# A minibinder on the β-strands of a bacterial bS18 acetyltransferase

The surface covered by this binder was a stretch of β-strands rich in aromatic side chains, bordered by loops and charged residues, with a helix to one side. It belongs to a bacterial [ribosomal protein bS18]-alanine N-acetyltransferase. The 64-residue minibinder met it through its third and fourth helices and the loop between them.

Target sequence: MISIFDITVNNFQLFQNEILYIENASFLSPWDTHSFTEEVDRPVSRLLAMKADSRLAGYLCFWIFAGEIHLMKMAVHPEMRGDGLGFFLLARMIEEGRSQRAEKVWLEVRISNNAARGLYEKAGFMEVGRRRGYYSHGKEDAIVMALNI

Starting binder: MKEEFLKEFEGDEEMQEVIREIFEIAEKKGLLEKAKEILSQSEGAPGTSLFLERLREKLKEAPQ

Structure prediction before any mutation:
Amino acid sequence: MISIFDITVNNFQLFQNEILYIENASFLSPWDTHSFTEEVDRPVSRLLAMKADSRLAGYLCFWIFAGEIHLMKMAVHPEMRGDGLGFFLLARMIEEGRSQRAEKVWLEVRISNNAARGLYEKAGFMEVGRRRGYYSHGKEDAIVMALNI
Amino acid sequence: MKEEFLKEFEGDEEMQEVIREIFEIAEKKGLLEKAKEILSQSEGAPGTSLFLERLREKLKEAPQ
């Protein structure tokens, strides 16, 4: 059973350790508790969490403003990757964007992150640009992807 | 506010130009206070380059 719900200032404490576990297992430069706290307090920001059965399976942070969505971060629990769960998170963000009359979703992804790029392409995102040396570690380029919704 | 954003992107000429354009276009179109309000939403956030680029484009699209 998959459920997706908002993380807010009122429930963040209940999930923060599980979120931080996934974050630290997923990224070279992970967000910390302060970063997540700032996002749950930021008016344009939404933090969605996903449970599979009784376990936290992942989360997605996006900003919504001026008819656009910016996907800021997404992660799936390392033991649960490869089963399409990332697509459920993306689909929910897209649904939320449509309900709020957003017309376009934007994201940036490392050129080397083939798994994420594949997921975004499956969801209908297309490459629309590149940012040279965007990621400070290794000065890796970012691919800018967009989806009309 | 402009100077804070320029300092954040010190050494990134492309982003410094984006920032200058945001303020220039917003001032020209009488949208400076609205642009400042939107910019304040990004304070303290990492990875804001795409957000700033999209703000510039939305300002370009705005009627005068």

Nothing was measured in the lab: the structures were modelled, and each effect was judged from the computed interface.

At the start, the binder's helix 4 lay across the strands. Its Leu50 sat among the target's His70, Trp106, Leu107, Glu108 and Val144, and its Phe51 lay against the target's Trp63 and Phe65. Binder Glu53 and Arg54 formed salt bridges with target Arg131 and Glu68, respectively. In each round, a script mutated the running best, and the variant was compared with that design.

## Round 1

Ile38→Val/Ala45→Val/Phe51→Arg/Lys58→Tyr was predicted to be harmful, and the starting design was kept. Binder Phe51 had rested on the target's Trp63 and Phe65, with Ala45 also on Trp63 and Ile38 just grazing Phe65. Binder Lys58 had hydrogen-bonded to the backbone of target Ala66. The variant could not be placed with confidence, so its contacts were unknown. Putting a charge between aromatic rings was a plausible cause, but the other three mutations could have contributed.

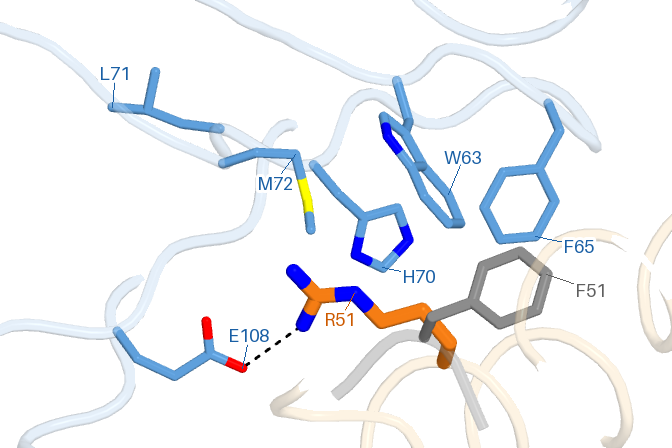
Phe51→Arg near target Trp63, Phe65 and His70, with the old side chain in gray, the new one in orange and target residues in blue. Only one of the repeated predictions is pictured each time, with dashes for its possible hydrogen bonds; the text follows the consensus of the predictions, so the two can differ.

## Round 2

The calculation disfavored Ala45→Leu. The alanine, in the binder's connecting loop, had set its methyl group against the target's Trp63, and with leucine there was no reliable binding mode. Added hydrophobic surface helps only if it fits, and leucine's shape may have suited this spot poorly.

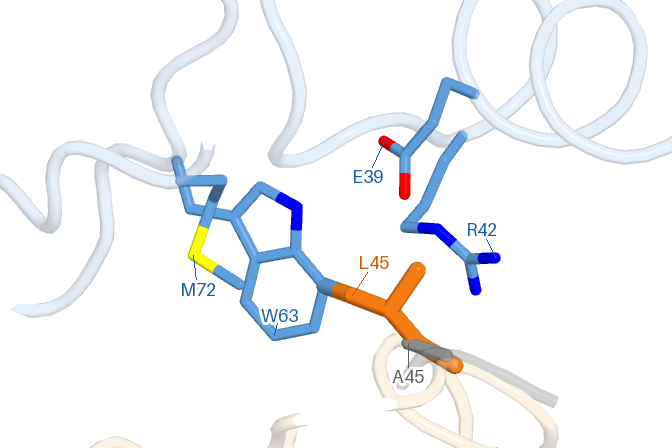
Ala45→Leu beside the target's Glu39, Arg42, Trp63 and Met72.

## Round 3

Gly47→His/Leu50→Arg/Glu53→Gln/Lys58→Glu was predicted to weaken binding. The model gave no trustworthy complex. These mutations put a charge where binder Leu50 had nestled against the strands, removed the charge that paired with target Arg131, and took away the amine that bonded to the target's Ala66 backbone. They also added a ring at loop residue Gly47, which had brushed target Met72 and Tyr134. Any of these could have been costly.

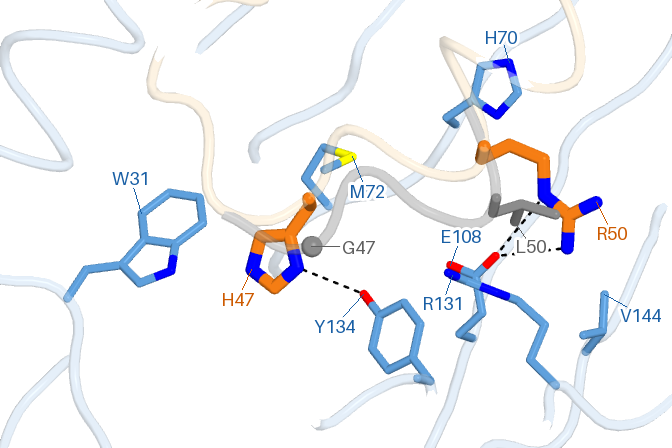
Leu50→Arg and Gly47→His among target residues including Trp31, His70, Met72, Glu108 and Tyr134.

## Round 4

Gly44→Asp was disfavored by the calculation. This binder loop glycine had made only glancing contact with the target's Glu38 and Arg42, yet the variant's placement became uncertain. Repulsion between the new carboxylate and Glu38 was one reasonable explanation.

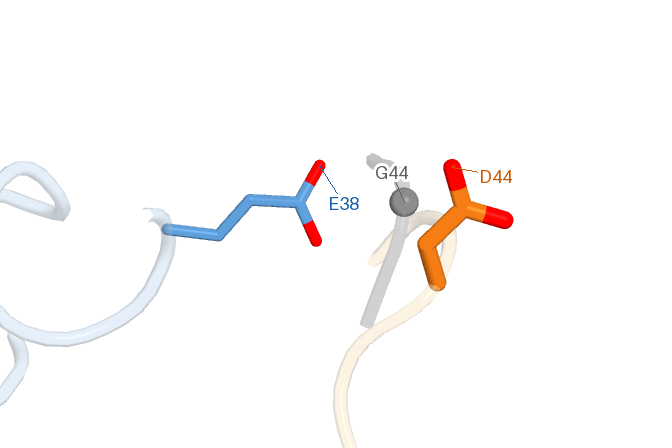
Gly44→Asp near target Glu38, with the variant laid onto the earlier design's pose.

## Round 5

Gly44→Asn was predicted to be harmless, though it offered no gain and was not carried forward. Like the glycine, the asparagine only skimmed the target's Glu38 and Arg42. Asparagine is nearly the same size as aspartate but uncharged, so the pair suggested that the trouble in round 4 came from negative charge more than from losing glycine.

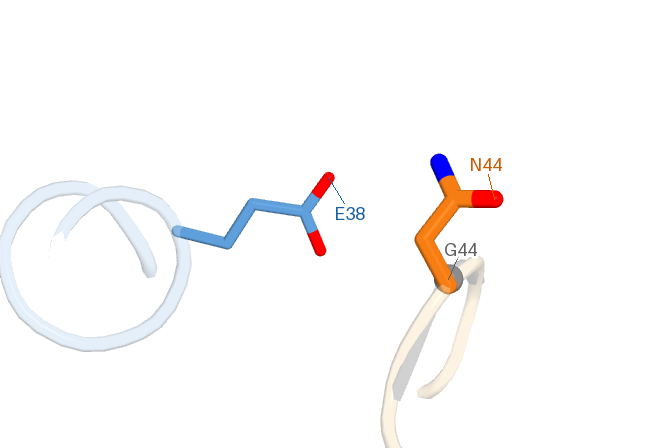
Gly44→Asn beside the target's Glu38.

## Round 6

With Glu14→Asp, predicted binding was essentially unchanged, and the starting design remained the running best. Neither residue at this position in the binder's helix 2 kept a steady contact with the target, so shortening the side chain while retaining its charge had little to disturb.

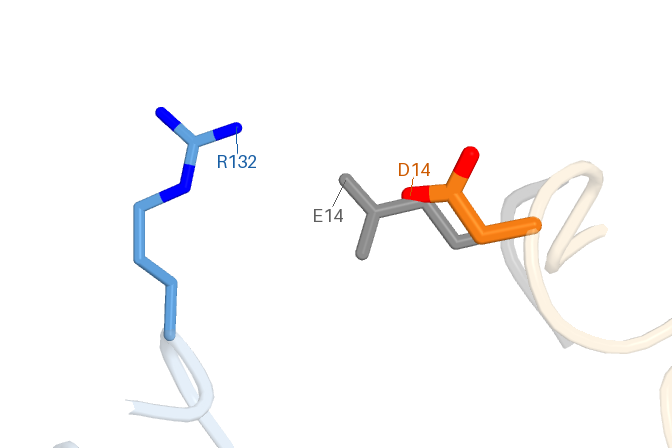
Glu14→Asp, shown with target Arg132.

## Round 7

Arg54→Lys was predicted to be harmful. In binder helix 4, the arginine had paired with the target's Glu68 while lying against His70 and Trp106. With lysine, the model no longer settled on a convincing pose. Positive charge alone was apparently insufficient: lysine lacks the flat guanidinium group that can both hydrogen-bond to a carboxylate and lie against aromatic rings.

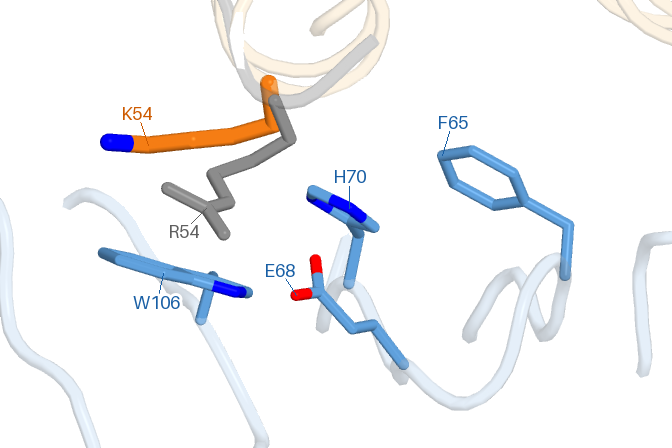
Arg54→Lys among the target's Phe65, Glu68, His70 and Trp106.

## Round 8

Gln41→Trp/Glu43→Lys/Thr48→Ile/Lys58→Tyr was predicted to strengthen binding and became the running best. At the end of binder helix 3, Trp41 kept the glutamine's backbone hydrogen bond to target Arg42 and its contact with Val44, and also reached Phe65. In the binder's loop, Lys43 preserved a backbone hydrogen bond to the same arginine, while Ile48, like the threonine, only grazed target Trp63. Binder Tyr58 traded the lysine's hydrogen bond for packing against target Ala66.

Extra aromatic coverage around Phe65 and Ala66 was an appealing explanation, but this round could not divide the credit among the four mutations.

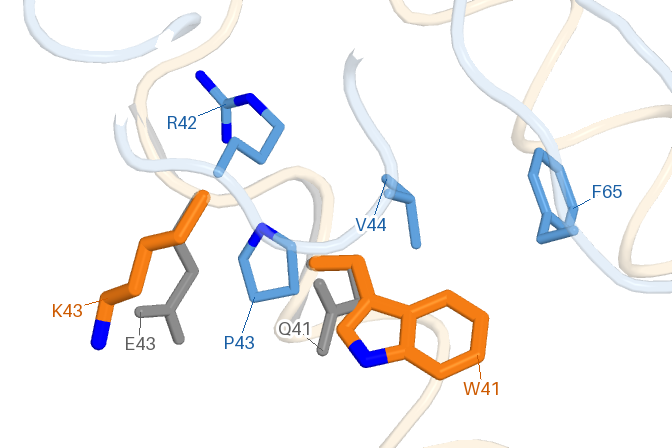
Gln41→Trp and Glu43→Lys with the target's Arg42, Pro43, Val44 and Phe65.

## Round 9

Taken together, Lys43→Tyr/Ala45→Ile/Glu53→Tyr/Tyr58→Leu was predicted to be neutral, and the round 8 design stayed. Binder Tyr43 lost the hydrogen bond to target Arg42, and Tyr53 leaned on target Arg131 in place of the salt bridge. Binder Leu58 exchanged target Ala66 for Phe65 and Glu68, while the binder's Phe51 picked up His70. Gains and losses may have cancelled.

Binder Ile45 still packed against target Trp63, so the leucine result in round 2 was no general ban on larger residues there. Either side-chain shape or the changed surroundings could have made the difference.

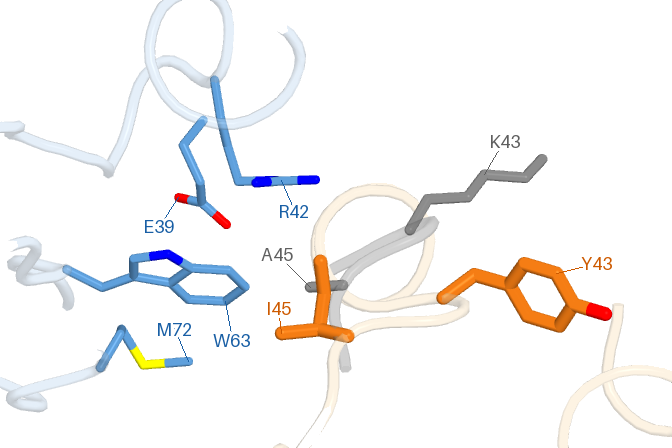
Ala45→Ile and Lys43→Tyr near target Glu39, Arg42, Trp63 and Met72.

## Round 10

The calculation disfavored Trp41→Val, so tryptophan was retained. The valine kept the backbone hydrogen bond to the target's Arg42 and touched its Pro43 and Val44, but fell short of Phe65. This suggested that the large indole earned its place by spanning the gap between that target loop and the strand.

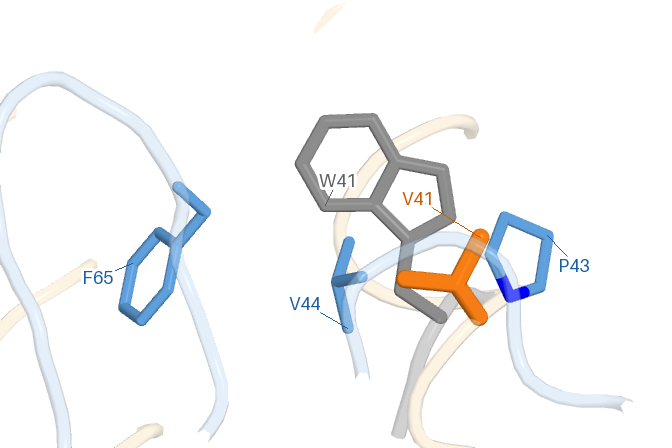
Trp41→Val beside the target's Pro43, Val44 and Phe65.

## Round 11

Arg54→Tyr was predicted to weaken binding severely. It removed the binder's partner for target Glu68 and left no dependable model of the complex. The target's His70 and Trp106 might seem good company for another ring, but a rigid, bulky tyrosine probably could not occupy the space that the flexible arginine had threaded through.

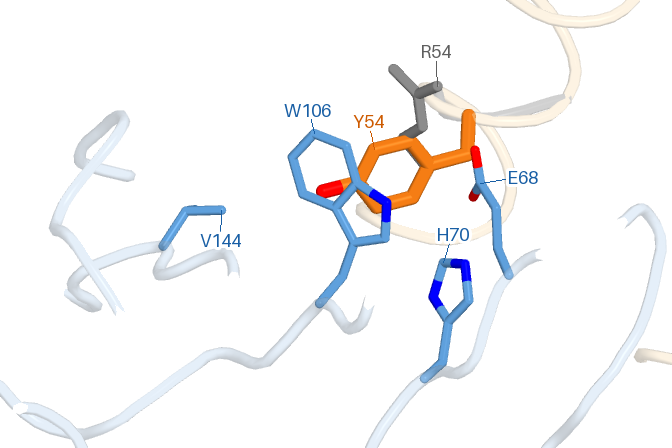
Arg54→Tyr near target Glu68, His70, Trp106 and Val144, with the variant laid onto the earlier design's pose.

## Round 12

Ala45→Gly/Leu50→Ile/Phe51→Val/Arg54→Leu was strongly disfavored by the calculation. The binder lost the methyl and phenyl groups that had lain on target Trp63, changed shape where it met Trp106, and gave up the salt bridge to Glu68. No confident placement emerged, and no single mutation could be blamed. Isoleucine and valine, being β-branched, may also have sat less comfortably in helix 4.

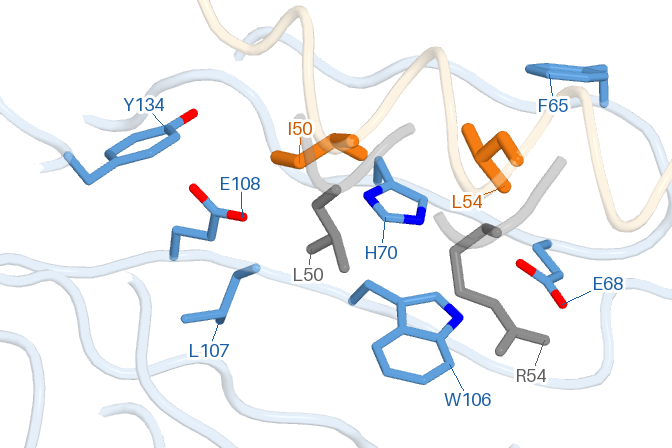
Leu50→Ile and Arg54→Leu among target residues including Phe65, Glu68, His70, Trp106 and Glu108.

## Round 13

Met15→Gln/Phe51→Leu was predicted to be very harmful. Met15, in binder helix 2, had made only marginal contact with target Arg131, whereas binder Phe51 had lain against both Trp63 and Phe65. The variant had no well-defined pose. Loss of the aromatic ring was the more obvious suspect, although a polar residue at position 15 might also have unsettled the binder's own fold.

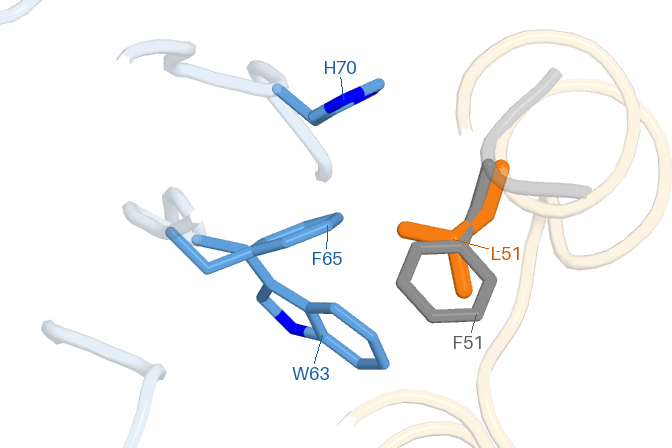
Phe51→Leu with the target's Trp63, Phe65 and His70.

## Round 14

The calculation strongly favored Glu53→Asp/Arg54→Ala, which became the running best. The salt bridges to target Arg131 and Glu68 both disappeared, and binder Asp53 had no steady partner. Binder Ala54 instead packed against target Phe65, as did the neighboring Leu55. Elsewhere, binder Trp41 gained target Pro43, and binder Leu50 gained His70 while losing Val144.

These shifts suggested that removing the long arginine let helix 4 settle more snugly on Phe65. That reading also fitted the lysine and tyrosine results, since both kept bulk at position 54 without reproducing arginine's interactions.

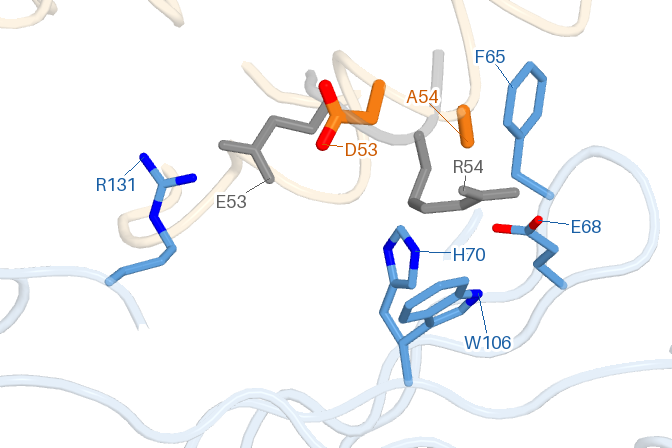
Arg54→Ala and Glu53→Asp near target Phe65, Glu68, His70, Trp106 and Arg131.

## Round 15

Ile38→Leu/Ala54→Gly was predicted to weaken binding sharply and was discarded. Both of the original binder residues had been packing against target Phe65, and the variant could not be positioned reliably. Glycine removes the contacting methyl group and tends to loosen a helix, while leucine branches differently from isoleucine. Either change could have spoiled the fit around that ring.

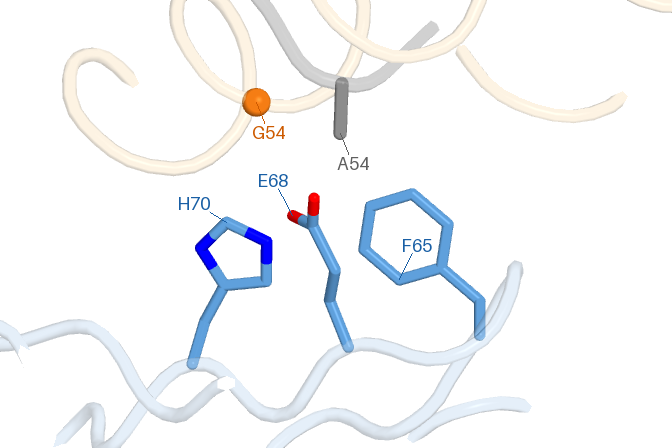
Ala54→Gly beside the target's Phe65, Glu68 and His70.

## Round 16

Asp53→Glu was predicted to be helpful and became the running best. The salt bridge to target Arg131 returned, presumably because the extra methylene gave the carboxylate enough reach, and binder Ser49 now packed against the same arginine.

This reversal also clarified round 14. The new design differed from that of round 8 only by Arg54→Ala, so the large predicted gain belonged to the alanine.

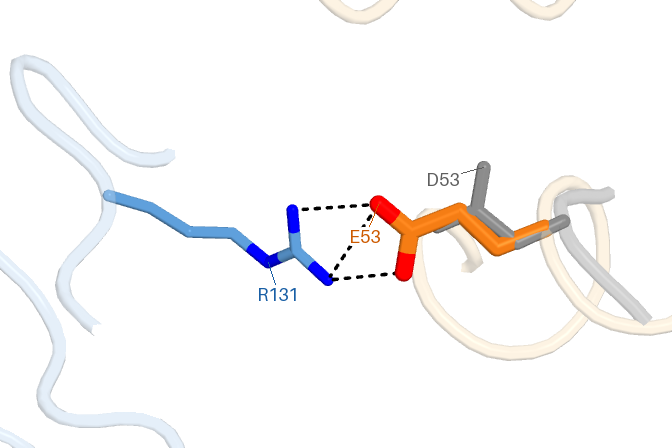
Asp53→Glu with the target's Arg131.

## The final design and what this surface favors

The round 16 design was the best overall, with a confidently modelled interface and a large predicted improvement over the start. It carried Gln41→Trp/Glu43→Lys/Thr48→Ile/Arg54→Ala/Lys58→Tyr.

Final binder: MKEEFLKEFEGDEEMQEVIREIFEIAEKKGLLEKAKEILSWSKGAPGISLFLEALREYLKEAPQ

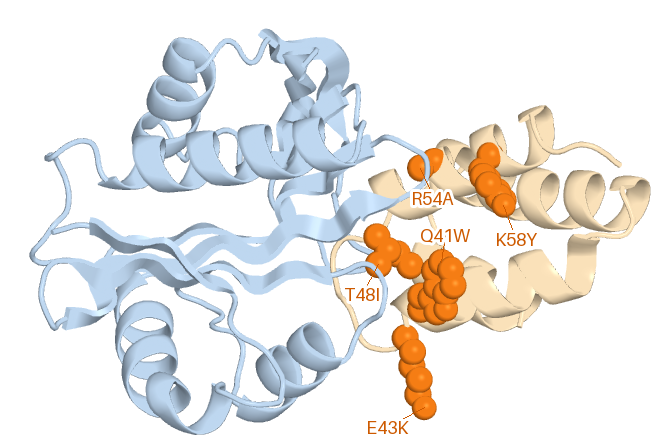
The whole final complex, with the target in pale blue, the binder in pale orange and side chains that differ from the start as orange spheres.

The predictions favored close, nonpolar packing around the target's Phe65, supplied by binder Ile38, Trp41, Phe51, Ala54, Leu55 and Tyr58. The clearest preferences were for tryptophan over valine at position 41 and for a small alanine at 54, even at the cost of a salt bridge. Binder Ser42, Ala45, Ile48 and Phe51 covered the target's Trp63, while Leu50 lay against its His70, Trp106, Leu107 and Glu108. Every variant that replaced Leu50 or Phe51 was disfavored, though each carried other mutations too.

At the polar edges, the calculation preferred glutamate to the shorter aspartate at binder position 53, opposite target Arg131, and the final model retained backbone hydrogen bonds from binder positions 41 and 43 to target Arg42. The predictions argued against a negative charge at binder position 44, leucine at 45, and lysine or tyrosine at 54, with glycine at 54 also suspect.